The target is a DUF1858 domain-containing protein from Bacillota: MSEKKGETITGSWPIFRVLQIYPEAREVFQNHGMPCSDCMASVNESIAQGARMHGLDLTKLLVDLNNLWEGE

The starting antibody Fv, numbered sequentially along each chain, is: VH: QVQLQETGGGLVQPGASMKLSCKASGFTAKHLVLYWVRQRPGQGLEWVAWIVLNLDLLDYNDKVKGRATITRDTSSNTAYLQMSSLTSEDTAVYYCARYPRALDYWGQGTTVTVSS VL: DIVLTQTPLTLPVSPGQRATISCRASQSGGSYSSSNLQWYQQKPGQPPKLLVYWASRLASGVPARFSGSGSGTDFTLTIHPVEPEDFATYFCQQYRGFDATFGGGTKLEIK

Modelled complex:
């Protein structure tokens, strides 16, 4: 319930929630190797689960996702 | 203002060490990632090292591993690149550049010349 | 490891013409997203300047005469029409994780 704009995005966040707050996250996921269709198909899947499923580096993914908020 | 400033270049002897600094200011990213990218005279671009300033996450190009150390001062948003055992192959302009998405901000570079 | 091969090495064009620069990616050891390709412009004595990221997205302030395209292993930067200030060297770049590989460059020269 703490998933809000400006809060730290963690691997426990649902993928759909980060996409709701930051639509550009779709391209971040895709550029890491998580197809956009998978992002939409897993309503309750966490970022950590998606990264594990696709063999992604979770730490680097979280860096890119957290940089979607510009602080202004 | 968004700014990257490199310092520490100059003429050095073969076998010596150098320490370059890159100070970042005006950036609001949660994870500021800084790159060192070098360019030898008349040649292309080559990444040297990267660091996420507020995390303990960094890496080096294989060509400089064992001779390079990247460090940071989080209170001043400054990254440092130290390299030892310098040769003429290390003569280059050393740029600092900012990620995310791409290297969208670059400093003016600092020139290191290793005398032959 | 990524190898980025740019063609041509030198591209002579006249102002007002179309310039097309190619970047081909090769990889060892795995699959990565092919849309994570960047283009940079560099003029003598200056740092590189980002033009295009993620294959086709223009960086802020970049004129619309620049466009990027491609996917997979083949990418293209197009400049149309070429303006006098566009004569420079162009580099493609791709990430593997955070590791940034650059192409060898294409020098756009006045014909």
């Amino acid at each position: 319930m703490s998933e809000k704009k400006g809060e730290t995005i963690t691997g426990s966040w649902p993928i759909f929630r980060v996409l709701q707050i930051y639509p550009e996250a779709r391209e971040v996921f895709q550029n890491h190797g998580m197809p956009c269709s998978d992002c939409m198909a897993s309503v309750n899947e966490s970022i950590a689960q998606g990264a594990r499923m696709h063999g992604l580096d979770l730490t680097k993914l979280l860096v890119d996702l957290n940089n979607l908020w510009e602080g202004e | 203002q968004v700014q990257l400033q490199e310092t520490g270049g100059g003429l050095v002897q073969p076998g010596a060490s150098m320490k370059l600094s890159c100070k970042a200011s005006g950036f609001t990213a949660k994870h500021l990632v800084l790159y060192w990218v070098r360019q030898r005279p008349g040649q292309g671009l080559e990444w040297v090292a990267w660091i996420v300033l507020n995390l303990d996450l960094l890496d080096y190009n294989d060509k400089v591993k064992g001779r390079a150390t990247i460090t940071r001062d989080t209170s001043s948003n400054t990254a440092y690149l130290q390299m030892s055992s310098l040769t003429s192959e290390d003569t280059a302009v050393y740029y600092c550049a900012r990620y995310p998405r791409a290297l969208d901000y670059w400093g003016q570079g600092t020139t290191v010349t290793v005398s032959s | 490891d990524i190898v980025l091969t740019q063609t041509p090495l030198t591209l002579p064009v006249s102002p007002g013409q179309r310039a097309t620069i190619s970047c081909r990616a090769s990889q060892s050891g795995g699959s990565y997203s092919s849309s994570n390709l960047q283009w940079y412009q560099q003029k003598p004595g200056q740092p590189p300047k980002l033009l295009v990221y993620w294959a086709s997205r223009l960086a802020s302030g970049v004129p619309a005469r620049f466009s990027g395209s491609g996917s997979g292993t083949d990418f293209t930067l197009t400049i149309h029409p070429v303006e006098p200030e566009d004569f420079a060297t162009y580099f493609c770049q791709q990430y593997r994780g955070f590791d940034a590989t650059f192409g060898g460059g294409t020098k756009l020269e006045i014909k």

All structures and effects on binding described here are computational predictions, not measurements.

The first variant combines VH L55V with VL R96P, and it ranks higher than the start. In CDR-H2, VH Leu55 only grazes the target's Val63, and the shorter valine grazes Thr59 instead. Position 96 in CDR-L3 has no lasting contact as arginine or proline. Nearby, VH Leu57 comes to rest against the target's Lys60, so the benefit may be indirect, though it cannot be assigned to either edit. Both are carried forward in the running best.

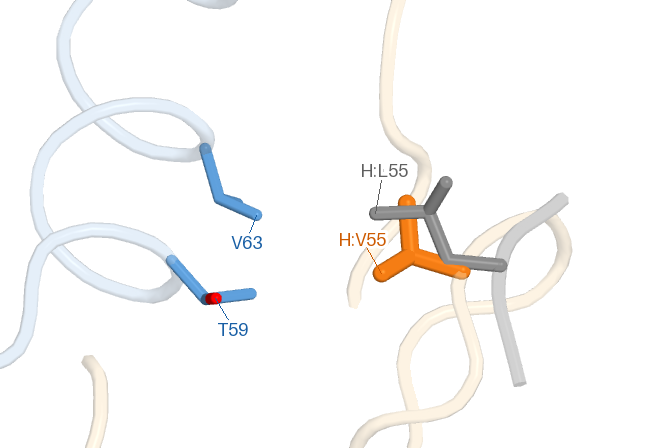
VH L55V near target Thr59 and Val63, with the old side chain in gray, the new one in orange and the target's residues in blue. Only one of the repeated predictions is pictured each time, with dashes for its possible hydrogen bonds; the description keeps to bonds found in a majority of the models.

With VH L57D and VL R57Q, the modelled interaction gets much weaker. VH Leu57 lies against the target's Thr59 and Lys60, and aspartate trades that packing for a salt bridge to Lys60. In CDR-L2, VL Arg57 pairs with the target's Glu24 and Glu27, whereas neutral glutamine holds neither. VH Lys30 also leaves the target's Trp69. The new charge pair apparently cannot repay these losses, and the running best stands.

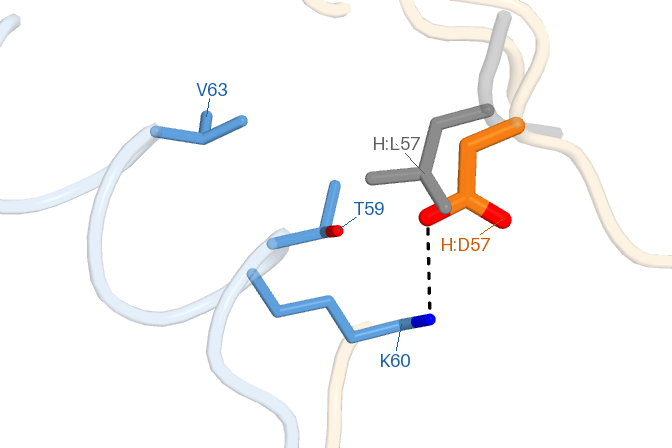
VH L57D beside target Thr59, Lys60 and Val63.

The next variant, VH K30W with VL Y53R, ranks far lower and is dropped. In the running best, VH Lys30 of CDR-H1 hydrogen bonds to the backbone of the target's Gly6, lies against Asn66 and Trp69, and bonds to Asn67 through its own backbone. The framework residue VL Tyr53 just reaches the target's Glu24. The variant cannot be placed reliably on the target, so there are no new contacts to read. A bulky indole may fit poorly where lysine sat, but the arginine could equally be responsible.

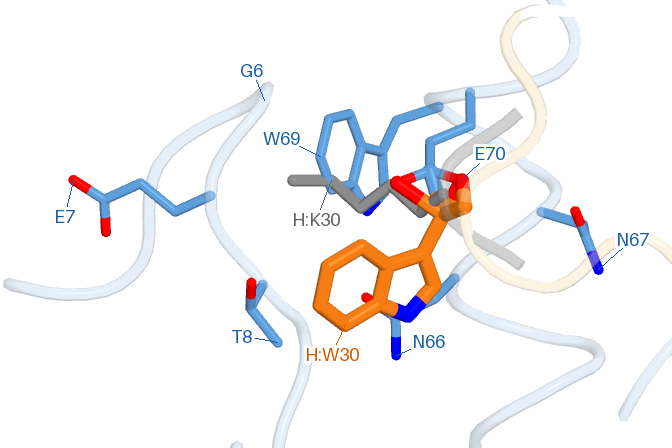
VH K30W with target Gly6, Asn66, Asn67, Trp69 and neighbouring residues.

Pairing VH L57A with VL Y53M also gives a much lower rank. Alanine is too short to reproduce the leucine's packing and only brushes the target's Thr59, while methionine loses the tyrosine's faint contact with Glu24. VH Val52 gains contact with the target's Val63, but VH Lys30 leaves Trp69 and VH Arg101 loses its salt bridges to Glu24 and Glu70. The changes thus spread well beyond the edited sites, and neither edit is kept.

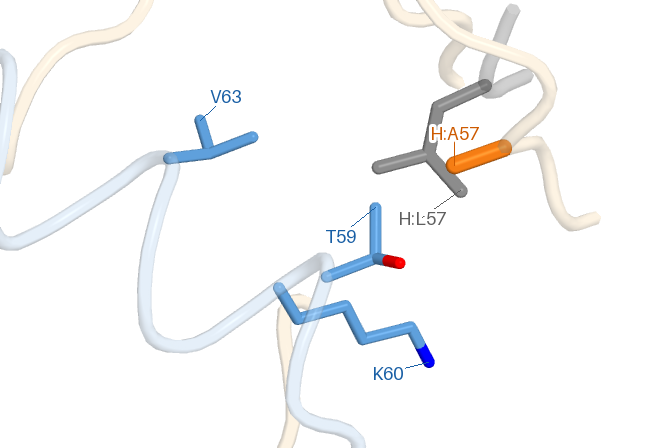
VH L57A beside target Thr59, Lys60 and Val63.

VH P100L with VL S34I leaves the rank about level. In CDR-H3, VH Pro100 sits against the target's Asn67, and the longer leucine reaches Glu70 as well. In CDR-L1, isoleucine loses the serine's marginal contact with the target's Asn31. CDR-H1 swaps partners: VH Thr28 moves from the backbone of the target's Glu70 to its side chain, VH Lys30 moves from Gly6 to Thr8, and VH His31 leaves Asn66. Gains and losses seem to cancel, and the running best is unchanged.

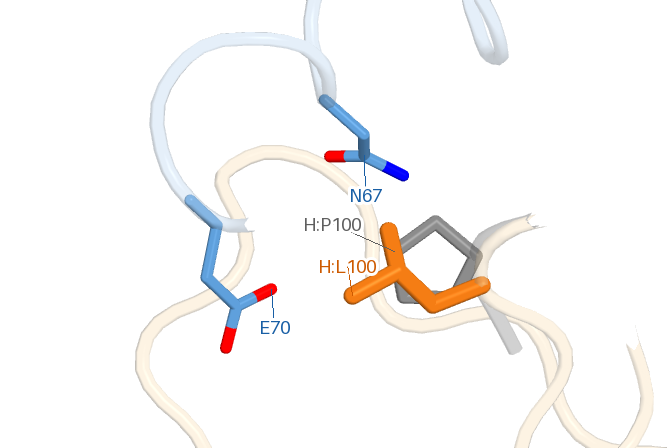
VH P100L beside target Asn67 and Glu70.

When VH P100V is combined with VH R101K, the modelled interaction gets stronger. Valine keeps the proline's contact with the target's Asn67. VH Arg101 forms salt bridges to both Glu24 and Glu70 of the target, and lysine retains only the one to Glu24. Glu70 is taken up instead by VH Arg98, through a salt bridge, and by VH Ala29. Giving each glutamate its own positive partner may be the advantage, although the edits are not tested apart. This variant becomes the running best.

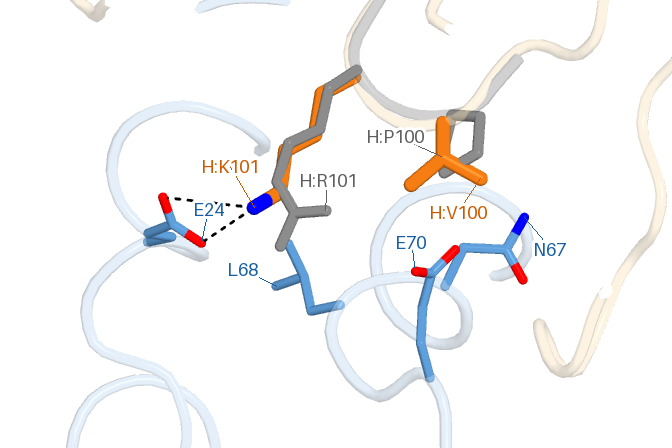
VH R101K and VH P100V among target Glu24, Asn67, Leu68 and Glu70.

A variant carrying VH T28N and VH K101H ranks lower. VH Thr28 hydrogen bonds to the backbone of the target's Glu70, which asparagine merely skims. Histidine, mostly uncharged at neutral pH, gives up the salt bridge to Glu24, instead bonding to the backbone of Asp64 and resting against Asp64, Asn67 and Leu68. VL Gly97 gains a backbone hydrogen bond to the target's Lys60, but VH Val100 leaves Asn67. The new contacts appear to be worth less than the old, and the edits are discarded.

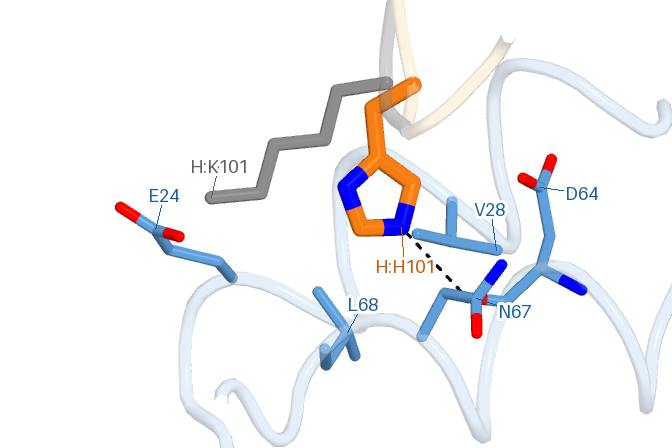
VH K101H among target Glu24, Asp64, Asn67 and Leu68.

VL S35L together with VL F98H makes the modelled interaction much weaker. VL Ser35 has only a slight contact with the target's Asn31, and leucine has no steady partner. VL Phe98 in CDR-L3 rests against the target's His32, Lys60 and Asp64, whereas the smaller, more polar histidine hardly reaches His32 and Lys60. VH Ala29 also leaves Glu70. Loss of the phenyl ring's packing is a plausible cause, and the running best stays.

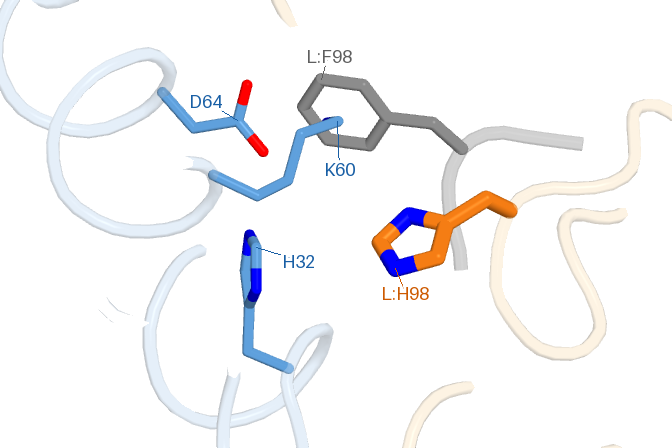
VL F98H beside target His32, Lys60 and Asp64.

The combination of VH K101E and VL S35F ranks far lower and is set aside. No dependable bound arrangement emerges, so only the old contacts offer clues. Glutamate puts a negative charge where VH Lys101 paired with the target's Glu24, which would be expected to repel. Phenylalanine adds a large ring where VL Ser35 brushed the target's Asn31. Either could upset the fit.

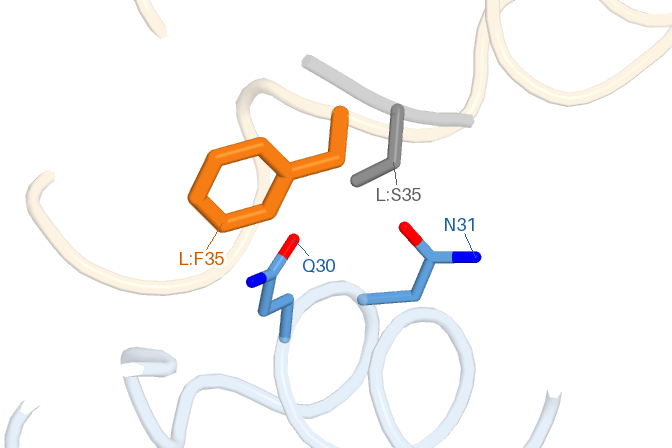
VL S35F near target Gln30 and Asn31, with the variant laid onto the earlier design's pose.

For VH Y99F with VL G30L, the rank is lower. VH Tyr99 in CDR-H3 both lies against the target's Asp64 and hydrogen bonds to it; phenylalanine keeps the packing but has no hydroxyl to donate. VL position 30 has no steady contact before or after, although VL Tyr32 gains one with the target's Gly33. The missing hydrogen bond may matter, but replacing a flexible glycine could also strain CDR-L1. Neither edit is retained.

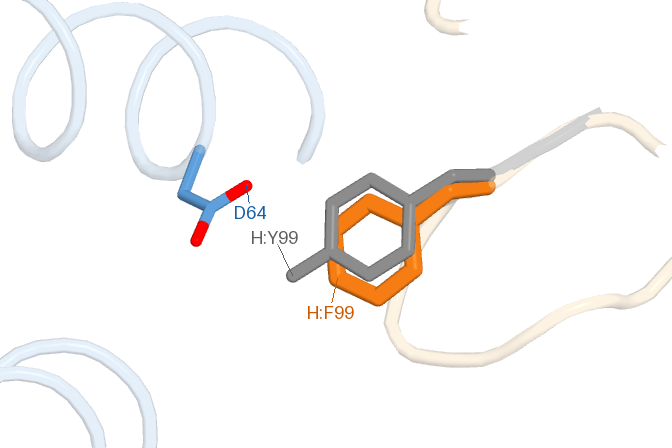
VH Y99F beside target Asp64.

The modelled interaction gets much weaker with VH V33I and VL Y53D. VH Val33 lightly touches the target's Val63 and Asn67, and isoleucine settles more firmly against Val63. Aspartate loses the tyrosine's slight contact with the target's Glu24 and brings a like charge near that acidic patch. CDR-H1 also rearranges: VH Lys30 and VH His31 gain hydrogen bonds to the target's Glu70, while VH Thr28 loses its own and VH Lys30 leaves Gly6 and Asn66. Repulsion or this rearrangement could outweigh the added packing. The running best holds.

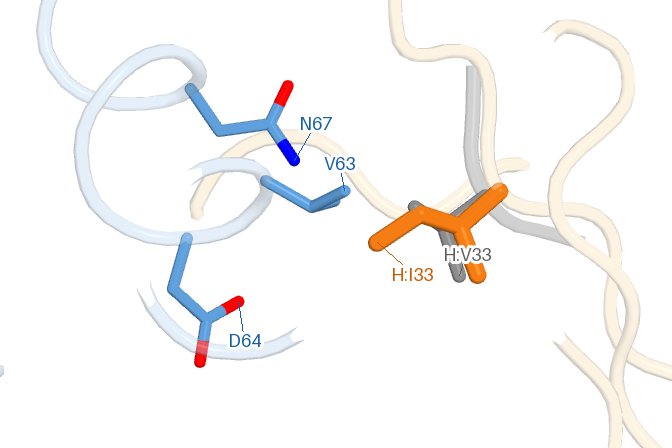
VH V33I beside target Val63, Asp64 and Asn67.

VH V100S and VL W54N yield a variant that ranks far lower, with no trustworthy placement on the target. In the running best, which stays, VH Val100 contacts the target's Asn67, and VL Trp54 of CDR-L2 covers the helical residues Glu24, Glu27 and Val28. Asparagine cannot supply the indole's broad surface, making it a likely cause, though the serine's share is unknown.

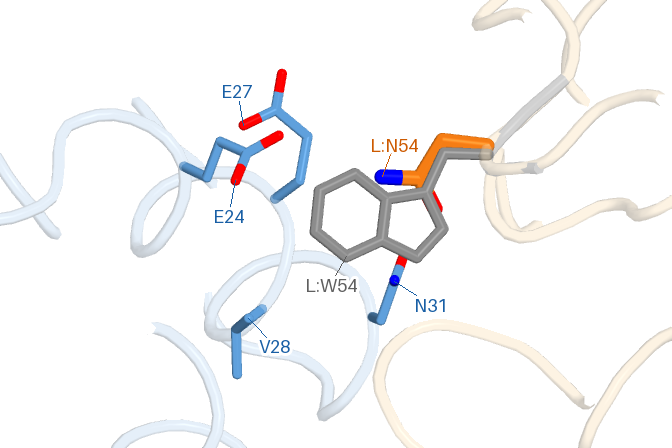
VL W54N near target Glu24, Glu27, Val28 and Asn31, with the variant superposed on the earlier design's pose.

With VH Y99W and VL Y32R, the rank is essentially unchanged. Tryptophan loses the tyrosine's hydrogen bond and only skims the target's Asp64 and Asn67, while arginine loses a faint contact with Gln30. VH Ala29 leaves Glu70. However, VL Ser31 gains a backbone hydrogen bond to the target's Gln30, and VL Ser35 and VL Asn36 do likewise with Asn31. The bond to Asp64 is therefore dispensable here, perhaps because CDR-L1 compensates. The edits are not carried forward.

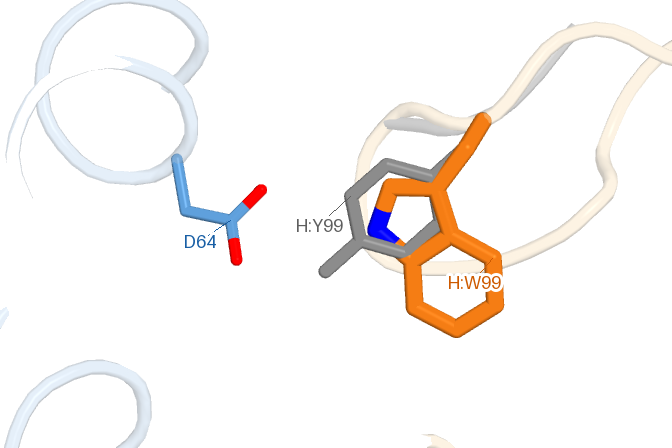
VH Y99W beside target Asp64.

Introducing VH H31V and VL F98D sends the rank far lower, and the predicted complex is too uncertain to interpret. VH His31 had rested against the target's Val63, with its backbone bonded to Asn67. Valine keeps a backbone but offers a shorter, branched side chain. Aspartate removes the ring of VL Phe98 from the target's His32, Lys60 and Asp64 and may be repelled by Asp64. Both edits are dropped.

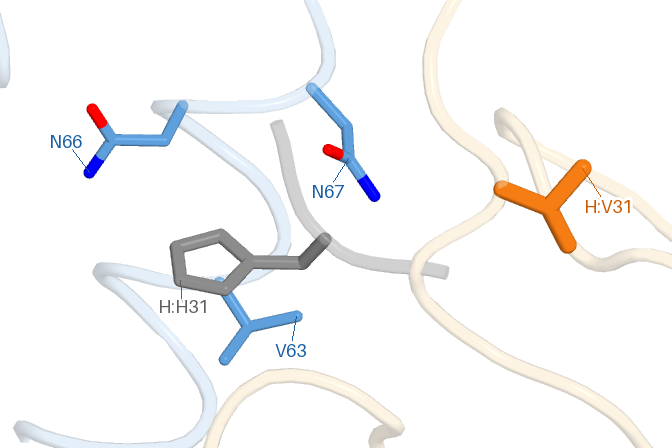
VH H31V near target Val63, Asn66 and Asn67, with the variant laid onto the earlier design's pose.

The variant with VH V100N and VL Y32F ranks higher. Asparagine preserves the valine's packing against the target's Asn67, and its amide adds hydrogen bonds to the Asn67 backbone and to Glu70. VL position 32 stays peripheral, exchanging a light touch on the target's Gln30 for one on Asn31. The contacts suggest that a polar side chain suits this polar site, although the asparagine is not tested alone. Both edits enter the running best.

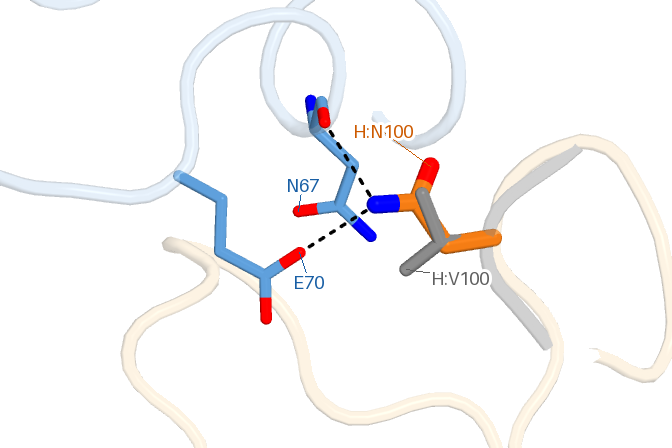
VH V100N beside target Asn67 and Glu70.

VH Y99N with VL Y53R leaves the modelled interaction much weaker. Asparagine loses the tyrosine's packing and hydrogen bond at the target's Asp64, keeping only glancing contact there and at Asn67. VL Tyr53 by now hydrogen bonds to the target's Glu24, and arginine converts this into a salt bridge. Yet the binder shifts on the target, and VL Trp54 leaves Val28. The two tyrosine rings may help position the binder in a way a charge pair cannot, and both are kept.

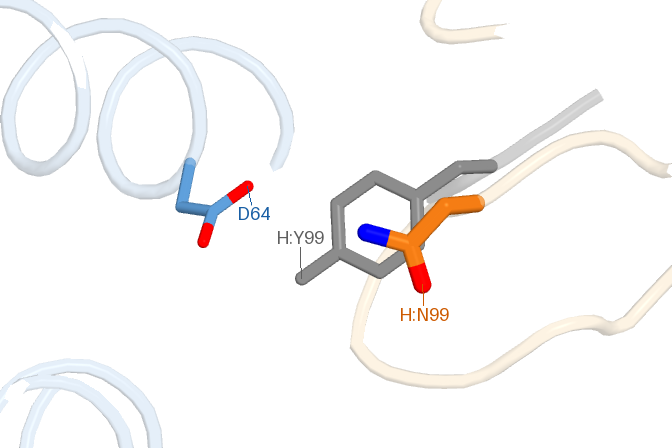
VH Y99N beside target Asp64.

Combining VH K30H with VL S33A makes little difference to the rank. Histidine reproduces the lysine's contacts with the target's Gly6, Asn66 and Asn67 and adds Trp69. VL Ser33 grazes the target's Gln30, whereas alanine sits against Asn31, and VH Ala29 gains contact with Asn67. These additions bring no clear benefit, so the running best stands, but VH position 30 seems not to need a full positive charge.

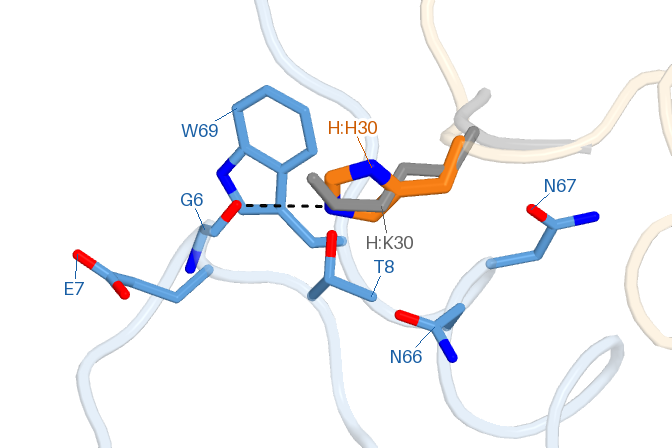
VH K30H with target Gly6, Asn66, Asn67, Trp69 and neighbouring residues.

With VH N100G and VL F98Y, the modelled interaction gets weaker. Glycine has no side chain and loses the asparagine's contacts with the target's Asn67 and Glu70. Tyrosine keeps the phenylalanine's packing against Lys60 and Asp64 and adds a hydrogen bond to Asp64, but leaves His32. That bond apparently does not cover the losses, and neither edit is kept.

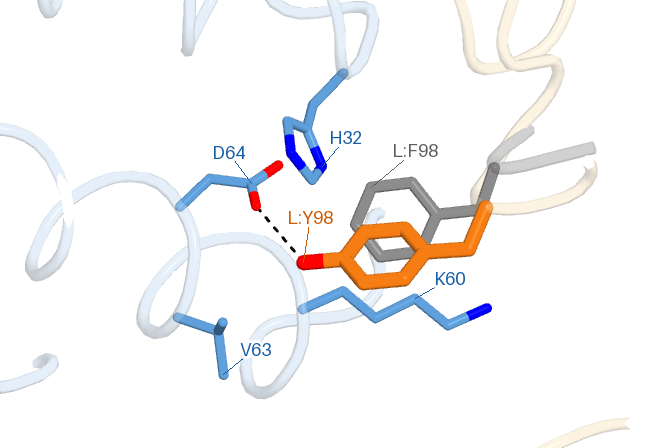
VL F98Y among target His32, Lys60, Val63 and Asp64.

The best design overall is the one reached with VH V100N and VL Y32F. Relative to the start it carries VH L55V, P100N and R101K with VL Y32F and R96P, and it ranks far higher, with a confidently predicted interface. Its sequences are: VH: QVQLQETGGGLVQPGASMKLSCKASGFTAKHLVLYWVRQRPGQGLEWVAWIVLNVDLLDYNDKVKGRATITRDTSSNTAYLQMSSLTSEDTAVYYCARYNKALDYWGQGTTVTVSS VL: DIVLTQTPLTLPVSPGQRATISCRASQSGGSFSSSNLQWYQQKPGQPPKLLVYWASRLASGVPARFSGSGSGTDFTLTIHPVEPEDFATYFCQQYPGFDATFGGGTKLEIK

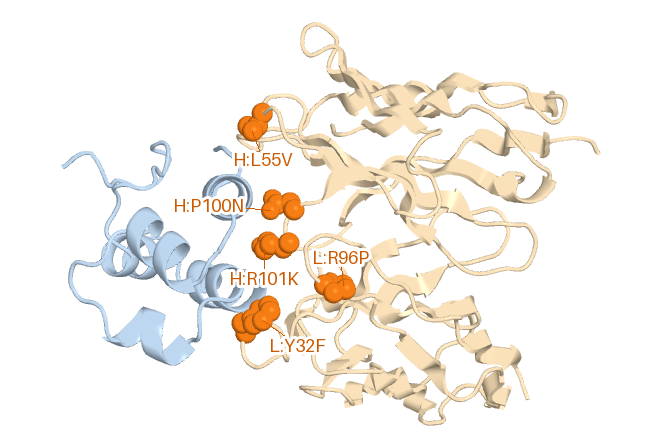
The whole final complex, with the target in pale blue, the binder in pale orange and the side chains that differ from the start as orange spheres.

Since all the edits come in pairs, the lessons for single positions are inferences. The predictions favor positive partners for the target's glutamates: VL Arg57 for Glu24 and Glu27, VH Lys101 for Glu24, and VH Arg98 for Glu70. They also favor aromatic rings against the helices, with VL Trp54 over Glu24, Glu27 and Val28, VL Tyr53 at Glu24, VL Phe98 against His32, Lys60 and Asp64, and VH Tyr99 at Asp64, where tryptophan is tolerated in one pairing. The target's Lys60 appears to prefer the nonpolar bulk of VH Leu57, alongside VH Trp50. Around Asn67 and Glu70, the favored choice is a small hydrogen-bonding side chain, VH Asn100, supported by CDR-H1, where lysine or histidine at position 30 reaches Gly6 and VH His31 contacts Val63.

The predictions argue against putting acidic residues near the target's Glu24 or Asp64, shrinking the aromatic side chains or VH Leu57, and adding bulk at VL position 35. Nor do they reward a new salt bridge or hydrogen bond when the same variant gives up established packing and charge pairs.